Edits to a nanobody against a KTSC domain-containing protein

The target is a KTSC domain-containing protein from Negativicutes, and the binder is a nanobody. Residues are numbered sequentially along each chain as shown.

Target sequence: MELIKVTSSNVAAIGYENGIIEVHFHNGWAYQYPNCNQKIFNDFLNAPSKGQFVHQVLKGHNEVRIL

Starting nanobody, the first incumbent: QVQLVESGGGPVEAGGSLRLSCAASGRTSSNLVMAWFRQAPGKEREFLSVLFWSIDLPSIADSVKGRFTMSRDPAKITVYLQMNGLKPEDTAVYYCAARHHTFRYTNLESAGGYDWGQGTQVTVSS

Predicted complex (target, then binder):
Amino acid sequence: MELIKVTSSNVAAIGYENGIIEVHFHNGWAYQYPNCNQKIFNDFLNAPSKGQFVHQVLKGHNEVRIL
Amino acid sequence: QVQLVESGGGPVEAGGSLRLSCAASGRTSSNLVMAWFRQAPGKEREFLSVLFWSIDLPSIADSVKGRFTMSRDPAKITVYLQMNGLKPEDTAVYYCAARHHTFRYTNLESAGGYDWGQGTQVTVSS
């Protein structure tokens, strides 16, 4: 998996592999969001607010905290 | 398999500082994850910090946040644990750990799934 650093107040890096989006936050927490796809990830990459995208789109995907 | 060599442990007075180092070798890649744990006598290994090599963003356990920091040397496959304001309760064997990250719902604060160094003793006197 490749994690991509992003410019955001809350989100430090994001990645995608095999239907799972992974998000790393500046506070050191990280989550995996299953049941995603490449289109959702592309929308995430292009979102004007990564933090709002997590809250509005990714929450509720049976996410798992990995950190 | 990743091979790990820790160094920098030893005796220190309360309030003092130490910097631990861990050099990694063997099969390393862009998805390398390196971590620090410690184990006091009679206790389970306690997670301290983890760093994903590709993003150089450490996650630090709340119990040591503000006193311990983790960093890497980008020219080598080496990570550091800077420990400030040491207390007698920080006395433990400190372990370097490494793994390759996968998308398999892994709790990285758990001791499972890592390769381990032999550890380095830190002893904080009052």

Every structure and every binding outcome below is computed by structure prediction; none has been measured.

1. The first round joins three edits, F52N/S59L/L108M. In CDR2 of the incumbent, F52 packs against the target's L3, H24 and L67, while S59 hydrogen-bonds to the backbone of G28. In CDR3, L108 pairs backbone to backbone with I66 and rests on L67. In comparison to the incumbent, the binder carrying F52N/S59L/L108M shows a large predicted loss of affinity for the target, and the incumbent stays. The model settles on no reliable placement for the new residues. Asparagine is more polar than phenylalanine and leucine cannot replace the serine hydroxyl's hydrogen bond, which may contribute, but the edits cannot be separated.

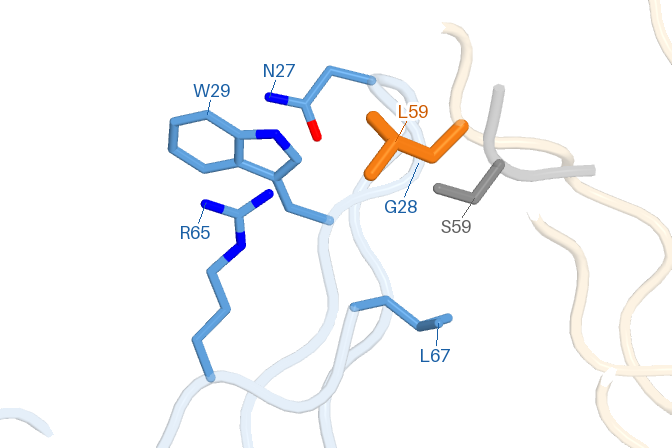
Close-up of S59L, with the old side chain gray, the new one orange and target residues N27, G28, W29, R65 and L67 blue. Here and below, any dashes link polar atoms that lie close in one sampled model; the description keeps to bonds found in a majority of the models.

2. L108K is tried alone, at the CDR3 leucine that pairs with the backbone of the target's I66 and packs on L67. The L108K variant is predicted to bind the target far less avidly than the incumbent, which is kept. No dependable pose emerges for K108. A likely factor is the exchange of an apolar side chain for a charged one beside a leucine, in this sequence context.

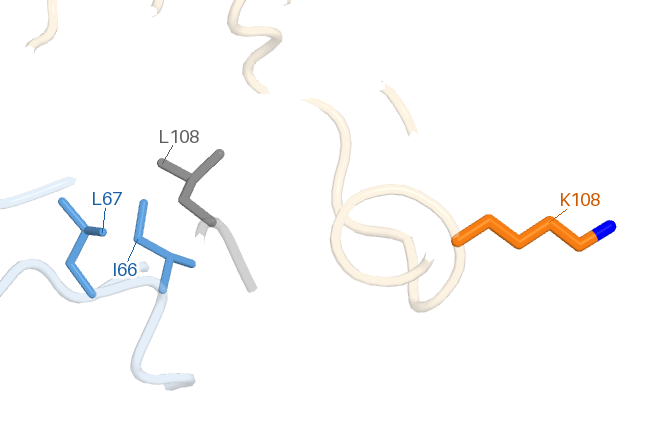
Close-up of L108K, the variant laid onto the earlier design's pose, with target residues I66 and L67.

3. The next round pairs F103W with L108K. F103, in CDR3, packs on the target's M1, Y16, E17 and I20; L108 makes the contacts with I66 and L67 already described. Annotation for F103W/L108K: probably a much worse binder. The incumbent remains in place. Neither new residue is positioned with confidence. The charge introduced at 108 may again be unfavorable, and the round does not show what tryptophan does by itself.

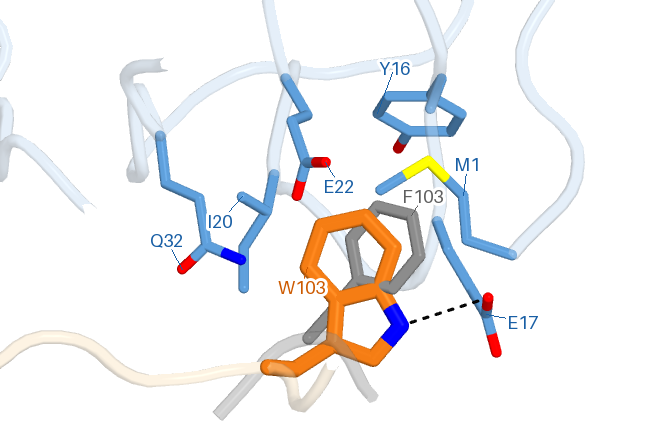
Close-up of F103W, with target residues M1, Y16, E17, I20, E22 and Q32.

4. Here the edits are L57P/T106S/L108V. L57, in CDR2, lies at the edge of the interface near A12, F25 and H26 of the target; T106, in CDR3, makes only slight contact with Q32 and I66; L108 sits against I66 and L67. Bearing L57P/T106S/L108V, the binder is predicted to bind the target much less strongly, so the incumbent is unchanged. The contacts of all three new residues are left unresolved. Valine is apolar like leucine but smaller, so it may fill the space by L67 less well; the other two edits could matter too.

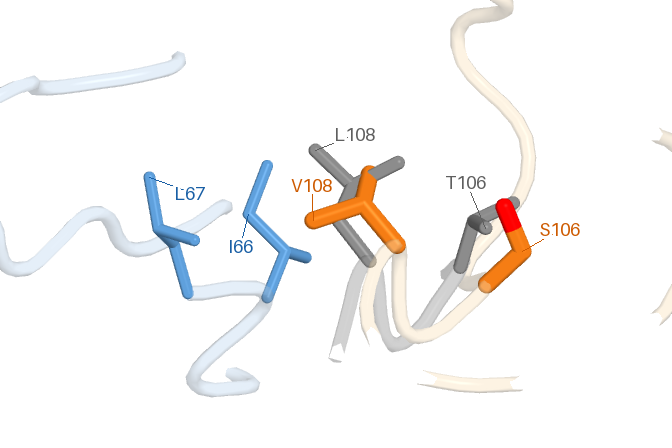
Close-up of L108V and T106S, with target residues I66 and L67.

5. This round combines S54D/L57R/F103W. S54, in CDR2, grazes the target's L3 and K5; L57 lies near A12, F25 and H26; F103 packs on M1, Y16, E17 and I20. The binder with S54D/L57R/F103W is predicted to underperform the incumbent, which is retained. The model again gives no trustworthy contacts for the edited positions. Arginine puts a charge near the apolar A12 and F25, a possible cost, though nothing here isolates it.

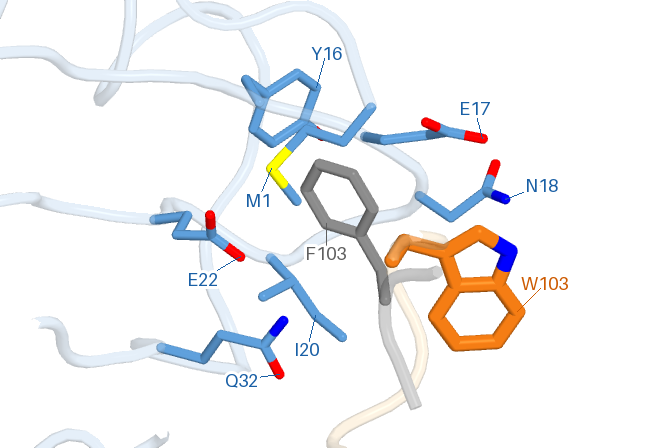
Close-up of F103W, with target residues M1, Y16, E17, N18, I20, E22 and Q32.

6. L108D is a single edit at the CDR3 residue that pairs with I66 and packs on L67. In comparison to the incumbent, the binder carrying L108D shows a large predicted loss of affinity for the target, and it is not carried forward. D108 has no reliably modelled contacts. Aspartate is charged and shorter than leucine, so it is probably a poor partner for the apolar L67.

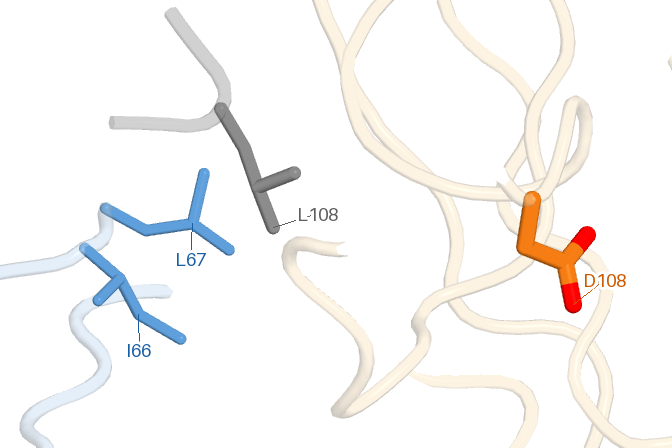
Close-up of L108D, the variant laid onto the earlier design's pose, with target residues I66 and L67.

7. Y105P/L108K changes two CDR3 positions. Y105 makes only light contact with the target's Q32, whereas L108 holds its place by I66 and L67. The Y105P/L108K variant is predicted to bind the target far less avidly than the incumbent, which stands. The pose is too uncertain to assign contacts to either new residue. Lysine's charge beside L67 is again a plausible cause; the contribution of proline is unknown.

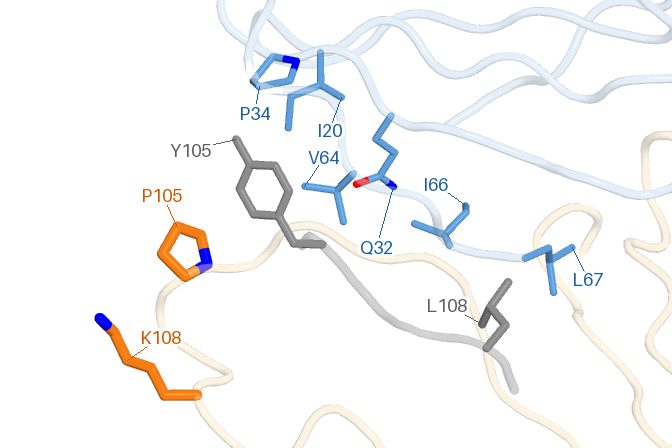
Close-up of Y105P and L108K, the variant laid onto the earlier design's pose, with target residues I20, Q32, P34, V64, I66 and L67.

8. F103W is now joined with Y105P. F103 packs on M1, Y16, E17 and I20 of the target, and Y105 just reaches Q32. Annotation for F103W/Y105P: probably a neutral change, so the incumbent is kept. W103 packs on E17, N18 and I20, P105 still only brushes Q32, and the binder's H101 gains a backbone-to-backbone hydrogen bond with M1. The large aromatic side chain at 103 appears to exchange some contacts for others, which would suit a level result.

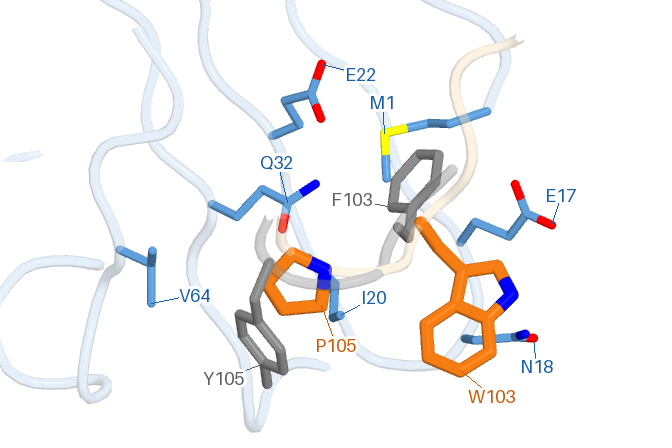
Close-up of F103W and Y105P, with target residues M1, E17, N18, I20, E22, Q32 and V64.

9. H100R/Y105P also lies in CDR3. H100 has no lasting contact with the target, and Y105 only skims Q32. Bearing H100R/Y105P, the binder is predicted to bind the target less strongly, and the incumbent remains. R100 still has no stable partner and P105 keeps its light touch on Q32. These contacts do not explain the loss.

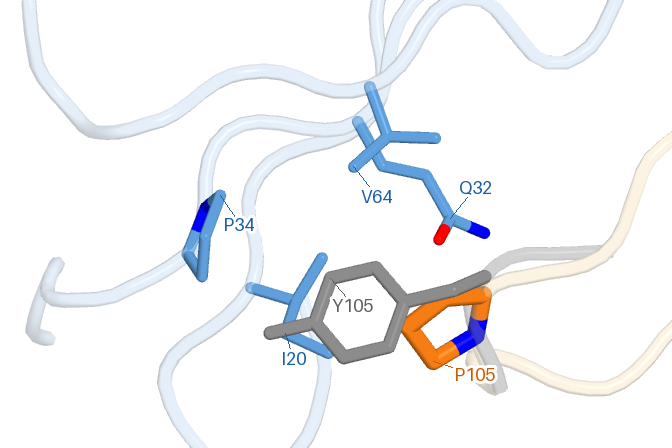
Close-up of Y105P, with target residues I20, Q32, P34 and V64.

10. I55W is made alone. I55, in CDR2, packs on the target's L3, K5, A13 and H24. The binder with I55W is predicted to underperform the incumbent by a wide margin, and the incumbent holds. W55 is not placed with any certainty. Tryptophan is much larger than isoleucine, and may be too bulky for this site.

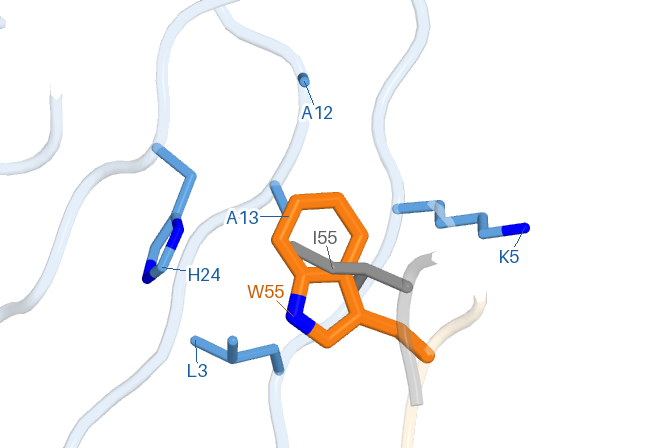
Close-up of I55W, with target residues L3, K5, A12, A13 and H24.

11. V50I/I55L/F103S spans two loops. V50, in CDR2, packs on the target's L67; I55 packs on L3, K5, A13 and H24; F103, in CDR3, packs on M1, Y16, E17 and I20. In comparison to the incumbent, the binder carrying V50I/I55L/F103S shows no predicted change in affinity for the target, and it is not adopted. I50 keeps L67. L55 loses H24 but gains a backbone hydrogen bond to K5. S103 hydrogen-bonds to E17 and still touches I20, and H101 pairs with the backbone of M1. The new polar contacts may offset the lost aromatic surface.

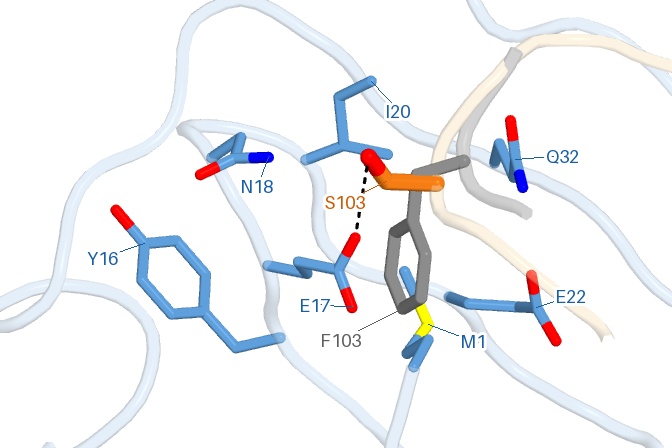
Close-up of F103S, with target residues M1, Y16, E17, N18, I20, E22 and Q32.

12. F103W returns, this time with A111P. F103 packs on M1, Y16, E17 and I20 of the target, while A111, late in CDR3, has no steady contact with it. The F103W/A111P variant is predicted to bind the target more avidly than the incumbent, and becomes the new incumbent. W103 packs on E17 and N18, and its backbone hydrogen-bonds to Q32. H101 gains a backbone pairing with M1, L57 packs on H24, and I55 trades A13 and H24 for a backbone hydrogen bond to K5. The added hydrogen bonds may help; P111 itself touches nothing, and its share is unresolved.

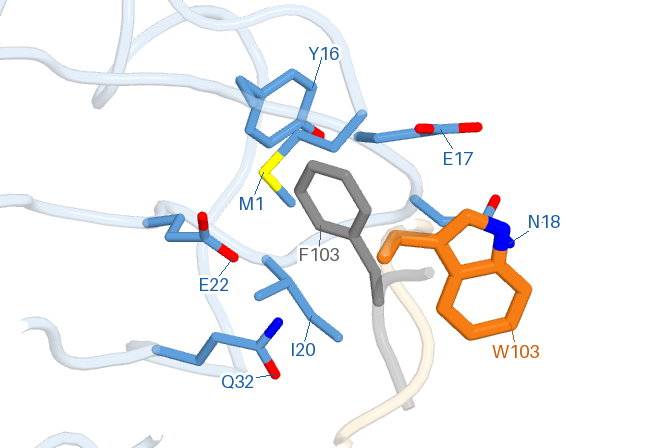
Close-up of F103W, with target residues M1, Y16, E17, N18, I20, E22 and Q32.

13. W103F/Y105P/P111L is tested on the new incumbent. W103 packs on the target's E17 and N18 and bonds through its backbone to Q32; Y105 now packs on V64 and I66; P111 makes no steady contact. Annotation for W103F/Y105P/P111L: probably a much worse binder, so the incumbent stays. F103 packs on M1, G15, Y16, E17 and E22, but the bond to Q32 is gone, as are H101's pairing with M1 and P105's contact with I66. Those losses may contribute, without showing which edit matters most.

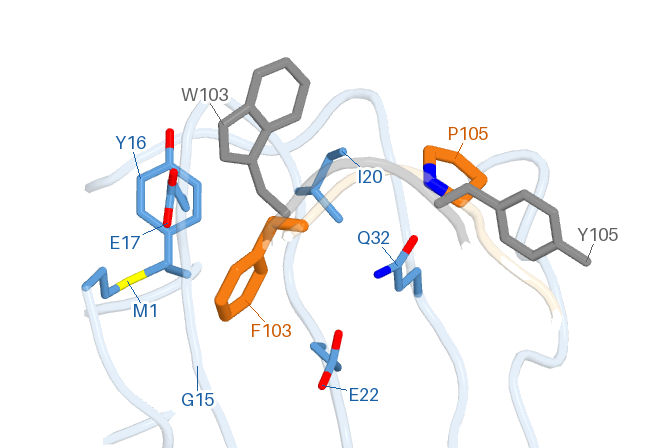
Close-up of W103F and Y105P, with target residues M1, G15, Y16, E17, I20, E22 and Q32.

14. P58A is a single edit in CDR2, at a residue with no steady contact with the target. Bearing P58A, the binder is predicted to bind the target more strongly, and it becomes the incumbent. A58 also touches nothing; the one recorded gain is H101 packing on M1. The contacts offer no direct explanation for the improvement.

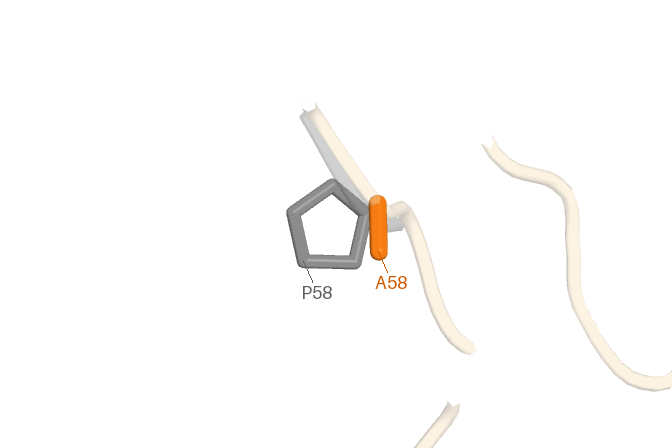
Close-up of P58A, with no target residue close enough to be drawn.

15. H100R/N107I follows, both in CDR3. H100 has no steady target contact, and N107 lightly touches I66. The binder with H100R/N107I is predicted to match the incumbent, which is retained. R100 remains without a partner, and I107 makes only slight contact with R65 and I66. With so little altered at the interface, a level result is unsurprising.

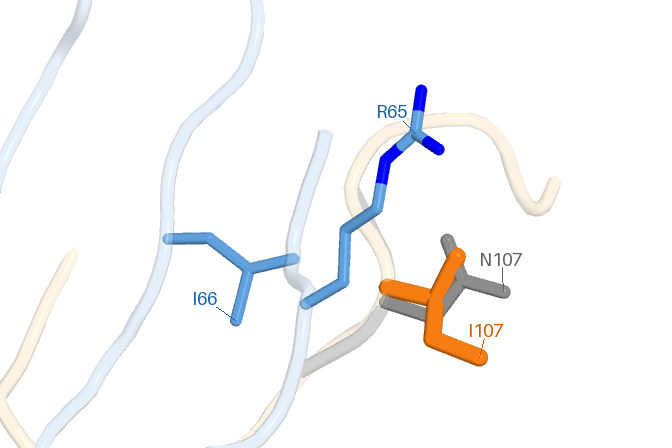
Close-up of N107I, with target residues R65 and I66.

16. V50Y/F52L/S59K alters three CDR2 positions. V50 packs on the target's L67, F52 on L3, H24 and L67, and S59 hydrogen-bonds to the backbone of G28. In comparison to the incumbent, the binder carrying V50Y/F52L/S59K shows a large predicted loss of affinity for the target, and the incumbent is unchanged. None of the three new side chains has a dependable placement. Size changes at all three positions may disturb the fit, but their effects cannot be divided.

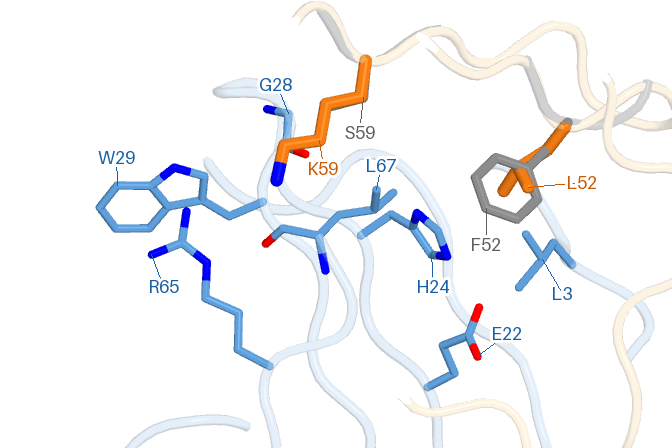
Close-up of F52L and S59K, the variant laid onto the earlier design's pose, with target residues L3, E22, H24, G28, W29, R65 and L67.

17. Y105P/N107I/L108K changes three CDR3 positions. Y105 packs on the target's V64 and I66, N107 grazes I66, and L108 pairs with the backbone of I66 while packing on L67. The Y105P/N107I/L108K variant is predicted to bind the target more avidly than the incumbent, and replaces it. I107 and K108 both pack on L67, though the backbone pairing with I66 is lost and P105 only skims Q32 and I66. S59 also reaches L67, I55 regains A13, and H101 packs on L3. Apolar I107 may help compensate for the lost leucine; the edits are not separated.

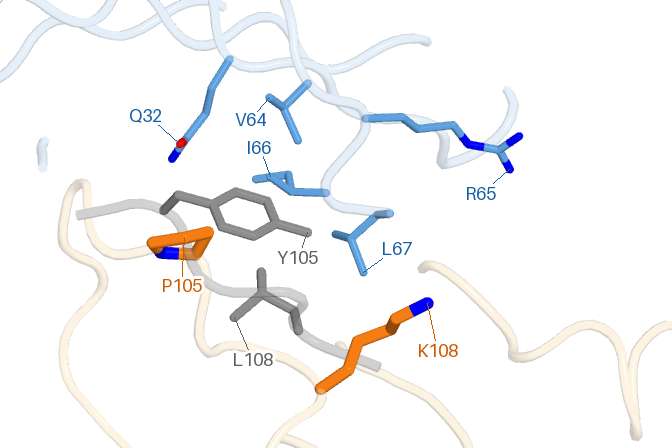
Close-up of Y105P and L108K, with target residues Q32, V64, R65, I66 and L67.

The overall best is this last incumbent, which differs from the start by P58A/F103W/Y105P/N107I/L108K/A111P and is predicted to bind far more strongly: QVQLVESGGGPVEAGGSLRLSCAASGRTSSNLVMAWFRQAPGKEREFLSVLFWSIDLASIADSVKGRFTMSRDPAKITVYLQMNGLKPEDTAVYYCAARHHTWRPTIKESPGGYDWGQGTQVTVSS

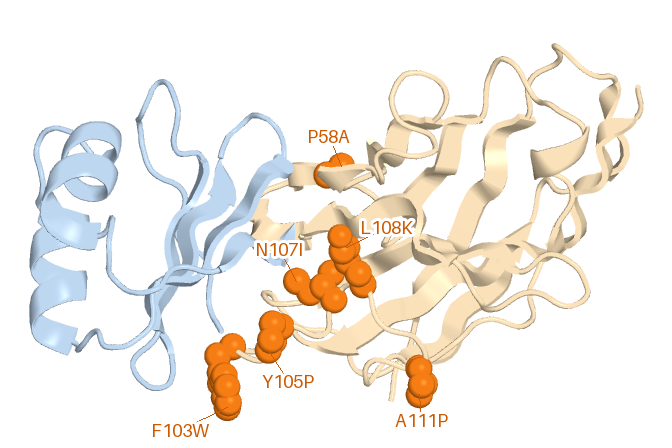
The whole final complex, with the target pale blue, the binder pale orange and the side chains that differ from the start shown as orange spheres.

What this target wants from a binder, as far as the predictions go, is an apolar CDR2 surface against L3, H24 and L67. V50 and F52 supply it; isoleucine is tolerated at 50 in a mixed round, while the rounds that replace F52 all lose, always with other edits present. Position 55 favors a medium-sized apolar residue: leucine is tolerated in company, but tryptophan alone is strongly disfavored. At 59 the predictions favor keeping the small serine, which bonds to the backbone of G28, though its replacements were never tested alone.

In CDR3, H101 is never edited, and in the final model it bonds to E22 and pairs with the backbone of M1. Tryptophan at 103 suits the surface around E17, N18 and I20, but its benefit appears only alongside A111P, and other rounds containing it are level or worse. Position 108 depends most on context. Aspartate or lysine alone is strongly disfavored beside L67, yet lysine is accepted together with Y105P and N107I in the later background. The predictions therefore favor avoiding an isolated charge there, and avoiding oversized side chains at 55. P58A, a gain without any direct contact, is a reminder that a contact list does not explain everything.